Client: A phenylalanine on one of the target's helices faces the binder, in a site rich in lysine and arginine. The target is the ribonuclease P protein component from Erysipelotrichaceae, and the design is a 74-residue minibinder.

Target sequence: MKKKYRVKKADEFQTIIEHRKFVSCPSLVLYVKARKEDQSRIGISVGKKLGNAVVRNKTKRQVRMMFQEIYDFNENFDGILIVRKKFLEQSYSDNKKDLESLIKKVKIKKYA

Starting binder: QLSEEEYYGLFSPENAAKLRNAIDDVKETMRKNGGEIPAEEAMDYALDEAEDMSDNDMMKIFRAFMRILNMLEQ

Predicted starting complex, target first:
Amino acid sequence: MKKKYRVKKADEFQTIIEHRKFVSCPSLVLYVKARKEDQSRIGISVGKKLGNAVVRNKTKRQVRMMFQEIYDFNENFDGILIVRKKFLEQSYSDNKKDLESLIKKVKIKKYA
Amino acid sequence: QLSEEEYYGLFSPENAAKLRNAIDDVKETMRKNGGEIPAEEAMDYALDEAEDMSDNDMMKIFRAFMRILNMLEQ
């Protein structure tokens, strides 16, 4: 996932979370807000208690790969994806289905 | 603008302690890094404490956390 598609600054995280709109399932939570720039941007959070640096970096890479496979960065929202403990207990395929489901919920409800 | 302690007062004793734990981790990381912390790393500390909360409680914790974080970075 290219750098231009990433939310990285603390004030951007705060702005999205303070919009108070999210969709969730047992493995993931996705906070959303109308996009700030010409491209949709996604931030990812993986708690330190989920594993060591190797496990957490692998988890972030898997999520970024899933986004590259299923997400159109021309969508009208920015997001912060929160990875929950159950994500580590599920297959890549099940986690990808969960992510697809959340993105569809955002698009249907026009949360942005 | 609420103070840090006023933010802790918005929560149950249990959740206030969790918010304080996340903020203490941020403060230690900032001390080691010359007053700075990457936003993703700060958010990971908050998530560690909020993971088992309801979605609405987690959102409330994250909002307070980000407000305190921005006060610390000023």
């Amino acid at each position: 996932m290219k750098k231009k598609y990433r939310v990285k600054k603390a004030d951007e995280f705060q702005t999205i979370i303070e919009h108070r709109k999210f969709v969730s399932c047992p493995s993931l939570v996705l906070y959303v807000k109308a996009r700030k720039e010409d491209q949709s941007r996604i931030g990812i959070s993986v708690g330190k208690k989920l594993g060591n640096a190797v496990v957490r970096n692998k988890t972030k890479r898997q999520v970024r790969m899933m986004f590259q496979e299923i997400y159109d960065f021309n969508e009208n929202f920015d997001g912060i994806l929160i990875v929950r403990k159950k994500f580590l207990e599920q297959s890549y395929s099940d986690n990808k289905k969960d992510l697809e489901s959340l993105i569809k919920k955002v698009k249907i409800k026009k949360y942005a | 603008q609420l103070s840090e302690e006023e933010y802790y007062g918005l929560f149950s004793p249990e959740n206030a302690a969790k918010l304080r734990n996340a903020i203490d981790d941020v403060k230690e990381t900032m001390r080691k890094n010359g007053g700075e912390i990457p936003a993703e790393e700060a958010m990971d500390y908050a998530l560690d404490e909020a993971e088992d909360m309801s979605d609405n409680d987690m959102m409330k914790i994250f909002r307070a956390f980000m407000r305190i974080l921005n006060m610390l970075e000023q």

How do they meet?

Consultant: That phenylalanine is target F13. Binder helix 3 runs past it and along target residues S45 to K49, while binder helix 4 covers target I17, F22 and Y31. All the structures and outcomes here come from computed models assessed at the interface, not from measurements.

Client: I'm thinking about M66K for the binder. Is it worth it?

Consultant: Probably not; binding is predicted to fall sharply. Binder M66, in helix 4, rests against target A10, F13 and Q14. The lysine design cannot be placed reliably, so its contacts are unknown, but burying a charge beside F13 is probably costly.

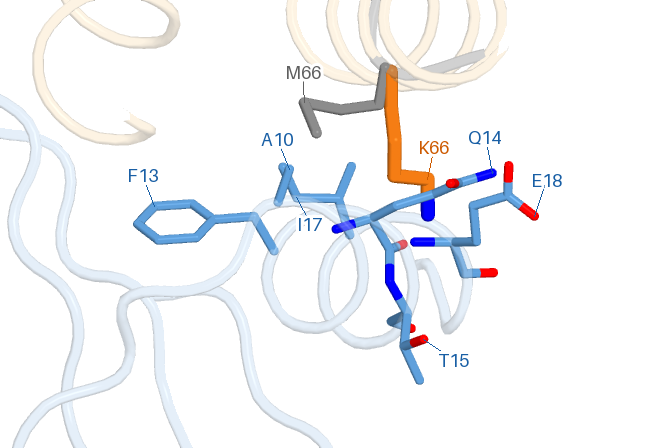
Binder M66K, laid onto the earlier pose near target A10, F13 and Q14, with the old side chain gray, the new one orange and target residues blue. Here and below, any dashes link polar atoms that lie close in one sampled model; the discussion ignores those that don't recur across predictions.

Client: If you tried L47F in the binder, what would you anticipate?

Consultant: A decline in predicted binding. The helix 3 leucine lies against target S45, V46, G47 and I82. No dependable pose emerges with phenylalanine, whose ring may be too bulky for that space.

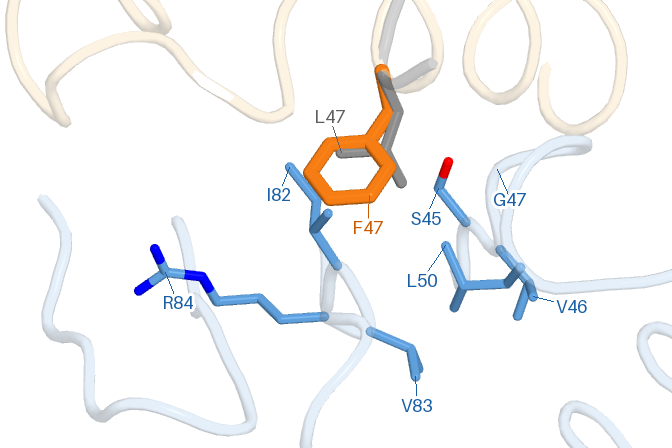
Binder L47F beside target S45, V46, G47 and I82.

Client: If F62V were made, would binding suffer?

Consultant: Yes, it is predicted to suffer badly. Binder F62 reaches from helix 4 into a hydrophobic patch of target I17, Y31 and I82. The valine design's placement is uncertain, but valine is presumably too short to fill the space the ring occupies.

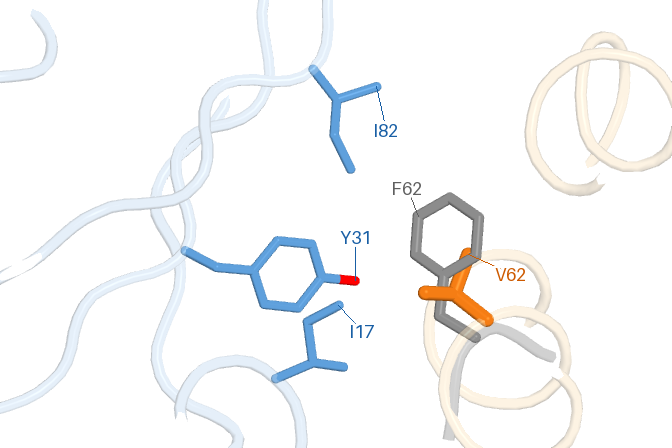
Binder F62V with target I17, Y31 and I82.

Client: What does M66R do to the binder's affinity?

Consultant: It greatly lowers the predicted affinity, and again there is no trustworthy pose. Arginine and lysine are both long and flexible like methionine, which suggests that length is not enough and the surface around target F13 prefers a nonpolar partner.

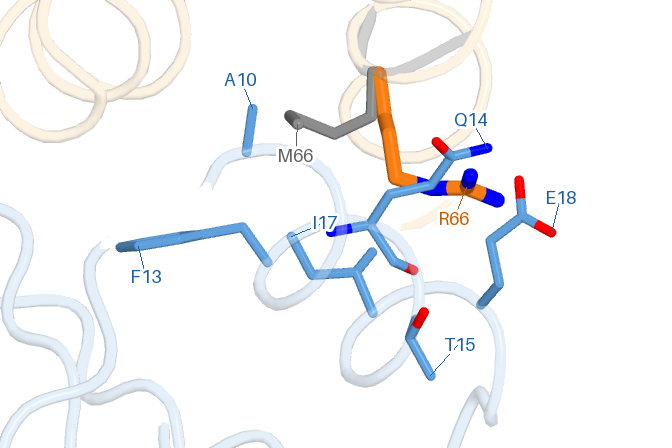
Binder M66R, laid onto the earlier pose near target A10, F13 and Q14.

Client: What's the verdict on R63I?

Consultant: Beneficial, by prediction. Binder R63, in helix 4, touches target I17 and R20, putting positive charges side by side. Isoleucine keeps those contacts and adds target E18. Relief of repulsion plausibly helps, although binder R67 now sits near target R20. This design becomes the running best.

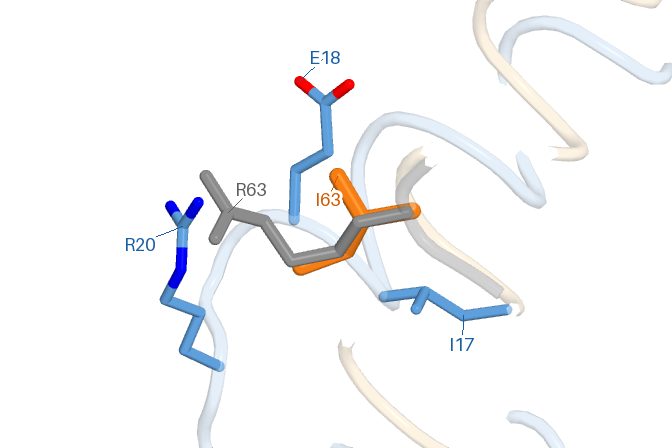
Binder R63I with target I17, E18 and R20.

Client: On that background, is the E51Q design a stronger binder?

Consultant: No, it is predicted to bind about as well. Binder E51, in helix 3, hydrogen-bonds through its backbone to target R84 and also bonds to the backbone of target K85. Glutamine only grazes that region, so those bonds seem to add little net benefit. The running best keeps E51.

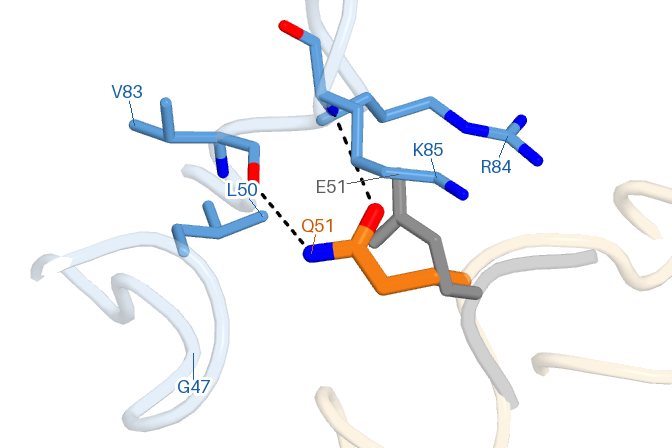
Binder E51Q near target L50, V83, R84 and K85.

Client: Would A39L be worth making?

Consultant: Probably not; a large fall in binding is predicted. Either side chain touches target K9, A10 and F13 from helix 3. With leucine, however, binder E40 loses target F13, binder M43 loses target I17, and binder D44 loses its salt bridge to target K60. The extra bulk may wedge the helix away.

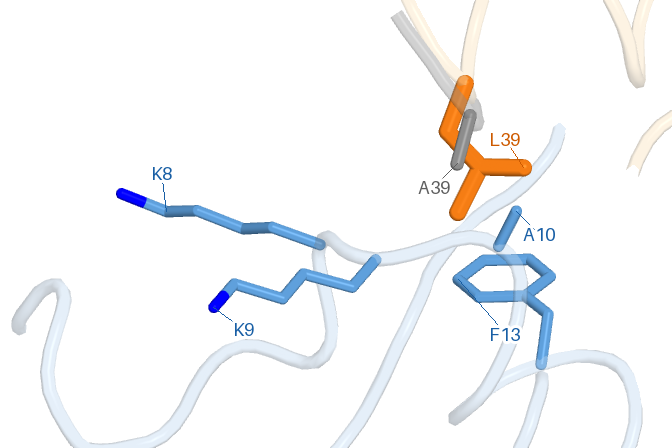
Binder A39L against target K9, A10 and F13.

Client: What outcome would you anticipate from M59F?

Consultant: A steep decline in modelled binding. Binder M59, in helix 4, nestles against target R20, F22 and Y31. Phenylalanine trades F22 for target I17, while binder I63 loses target R20 and binder E51 loses its bond to target R84. A rigid ring probably cannot follow this surface as methionine does.

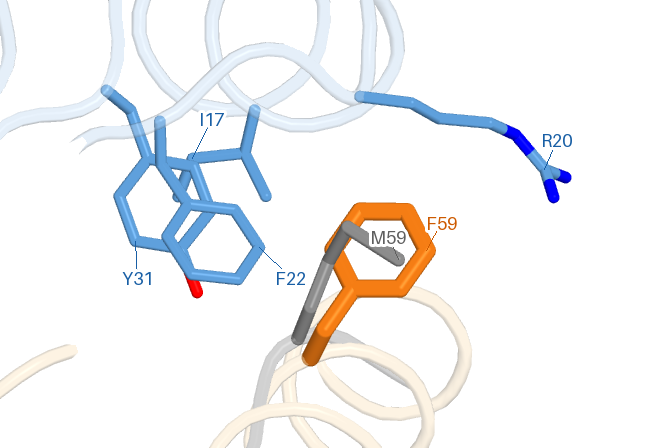
Binder M59F among target I17, R20, F22 and Y31.

Client: Would binding suffer with M43E?

Consultant: Yes, severely, according to the prediction. Binder M43, in helix 3, covers target F13 and I17. The glutamate design has no reliable pose; a likely reason is that its carboxylate would shed water against hydrophobic side chains that offer nothing in return.

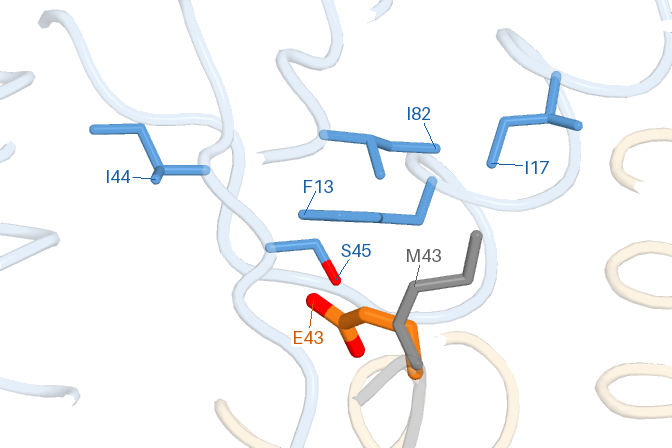
Binder M43E near target F13, I17 and S45.

Client: What does R67A do to affinity?

Consultant: Nothing meaningful; predicted affinity holds steady. Binder R67, in helix 4, forms a salt bridge with target E18 but lies near the positive target R20. Alanine gives up both and just brushes target Q14, while binder N70 gains contacts with target A10 and D11. These effects may cancel, and R67 stays.

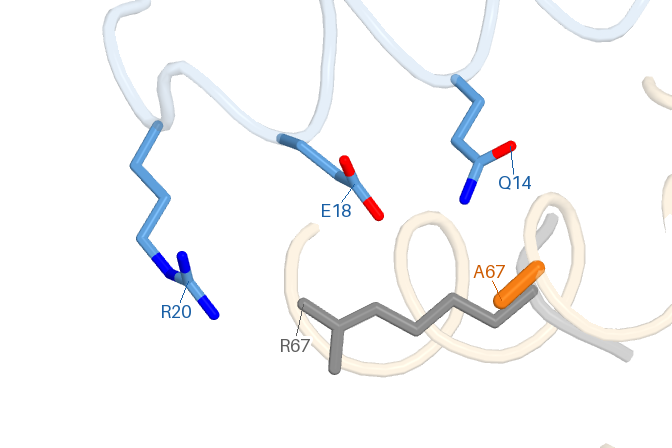
Binder R67A with target Q14, E18 and R20.

Client: Your verdict on D48V?

Consultant: Strongly detrimental in the models. Binder D48, in helix 3, hydrogen-bonds to the backbone of target K48 and K49. Valine still touches both, along with target G47, but its side chain cannot accept hydrogen bonds, which probably explains much of the loss. Binder L47 also slips off target S45.

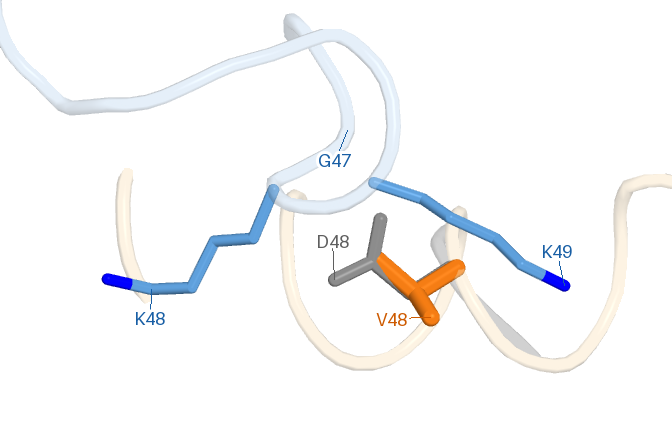
Binder D48V beside target G47, K48 and K49.

Client: Is the L47I design a stronger binder?

Consultant: No, it is predicted to be weaker. Isoleucine keeps target S45, G47 and I82 but loses V46. Binder D44 also picks up target G47 and drops its links to target S45 and K60. Branching close to the backbone may disturb that neighbouring polar network.

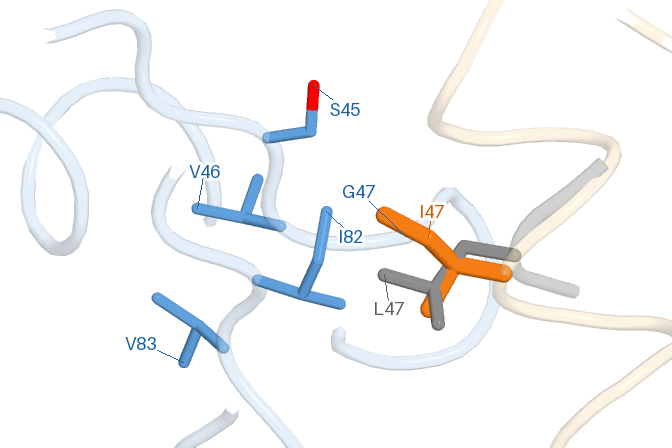
Binder L47I with target S45, V46, G47 and I82.

Client: I'm considering E73L. Is it worth it?

Consultant: Probably, yes. A large gain in binding is predicted. Both glutamate and leucine only skim target A10 from helix 4, though binder N70 now rests on A10 and hydrogen-bonds to its backbone. The contacts don't fully explain a gain this size. The running best now carries R63I and E73L.

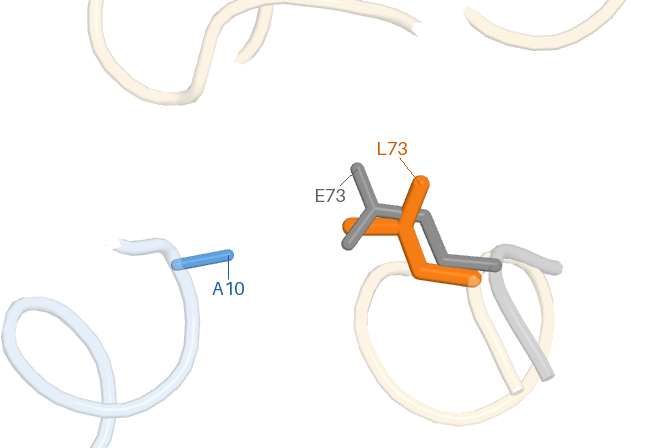
Binder E73L near target A10.

Client: If you tried I63F, what would you expect?

Consultant: A large decline in computed binding. The ring still touches target E18 and R20 but loses I17, and binder E51 loses its bond to the backbone of target K85. Being hydrophobic appears insufficient here if the shape doesn't fit against I17.

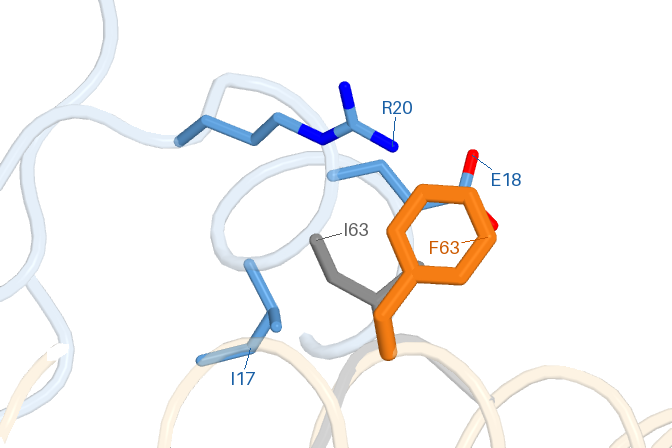
Binder I63F with target I17, E18 and R20.

Client: If L47N were made, would binding suffer?

Consultant: No, it is actually predicted to improve. Where leucine only made packing contacts, asparagine hydrogen-bonds to the side chain of target S45 and the backbones of target S45 and V83. Binder E49 also gains a salt bridge to target K49. A compact amide seems to satisfy polar groups that leucine, isoleucine and phenylalanine cannot. The replacement joins the running best.

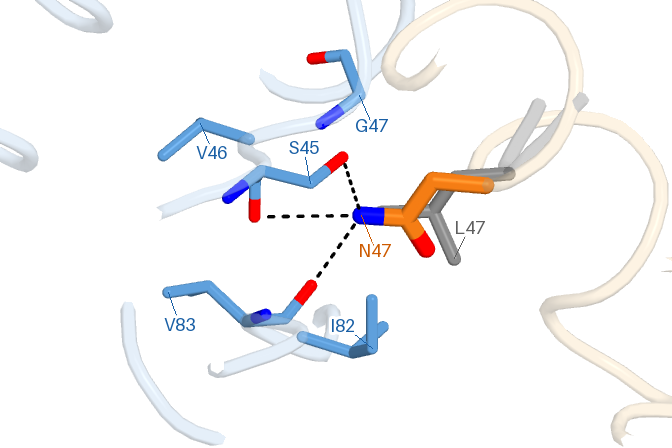
Binder L47N beside target S45, G47 and V83.

Client: What does I63H do to affinity?

Consultant: It lowers it, by prediction. Histidine gains a hydrogen bond to target R20 but, like phenylalanine, loses target I17. Binder E40 also loses its salt bridges to target K60 and R64. The new bond apparently doesn't repay those losses.

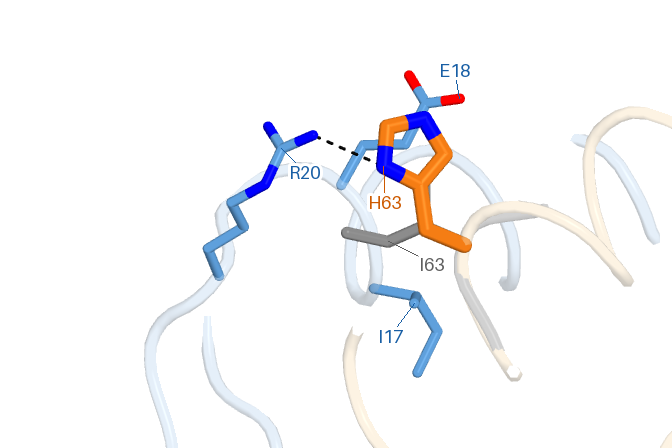
Binder I63H with target I17, E18 and R20.

Client: And the verdict on D44Q?

Consultant: Detrimental to predicted binding. Binder D44, in helix 3, hydrogen-bonds to target S45 and the V46 backbone, and pairs with target K60. Glutamine keeps the V46 bond and touches target K48, but loses S45 and K60. Binder N47 also loses its bond to target V83. Both charge and short reach may matter, and D44 stays.

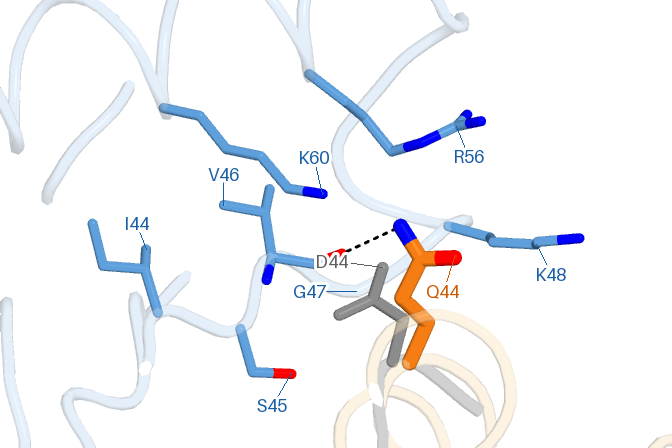
Binder D44Q among target S45, V46, K48 and K60.

Client: Is the D44M design a stronger binder?

Consultant: No, it is expected to be weaker. Methionine lies against target G47, K48 and R56, with none of aspartate's polar bonds, and binder E41 loses its salt bridge to target K48. As with glutamine, new packing seems a poor substitute for that network.

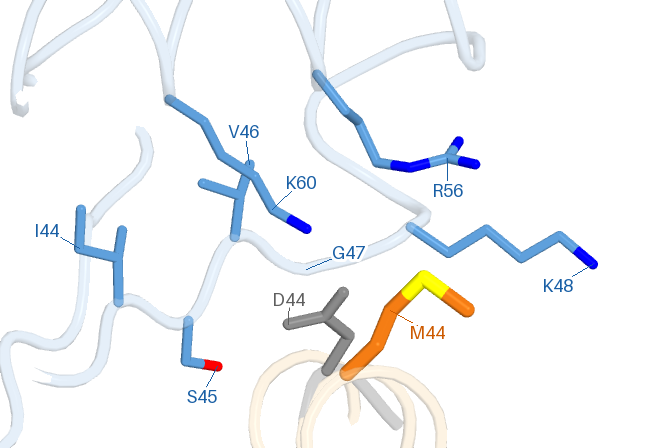
Binder D44M among target G47, K48, R56 and K60.

Client: Which design comes out best overall?

Consultant: The one combining L47N, R63I and E73L. It is predicted to bind far better than the start, and its interface is modelled with confidence.

Its sequence: QLSEEEYYGLFSPENAAKLRNAIDDVKETMRKNGGEIPAEEAMDYANDEAEDMSDNDMMKIFIAFMRILNMLLQ

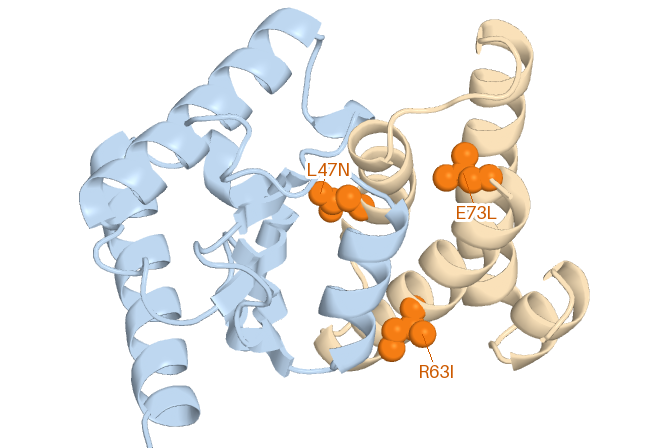
The whole final complex, with the target pale blue, the binder pale orange, and binder N47, I63 and L73 as orange spheres.

Client: So what does this target want from a binder?

Consultant: The predictions favor closely fitted nonpolar side chains over the target's hydrophobic surface: binder M43 and M66 around target F13, binder F62 and I63 against target I17, and a flexible binder M59 by target F22 and Y31. They also favor a small residue at binder position 39 and, for less clear reasons, leucine at 73.

Along target S45 to K49, they favor short polar side chains that hydrogen-bond to the backbone: binder D44, N47 and D48, with D44 also pairing with target K60. Binder positions 51 and 67 appear more forgiving, tolerating glutamine and alanine respectively.

In the binder, the predictions argue against glutamate at 43, positive charge at 63 or 66, aromatic rings at 47, 59 or 63, extra bulk at 39, a small side chain at 62, and giving up the aspartate at 44 or 48.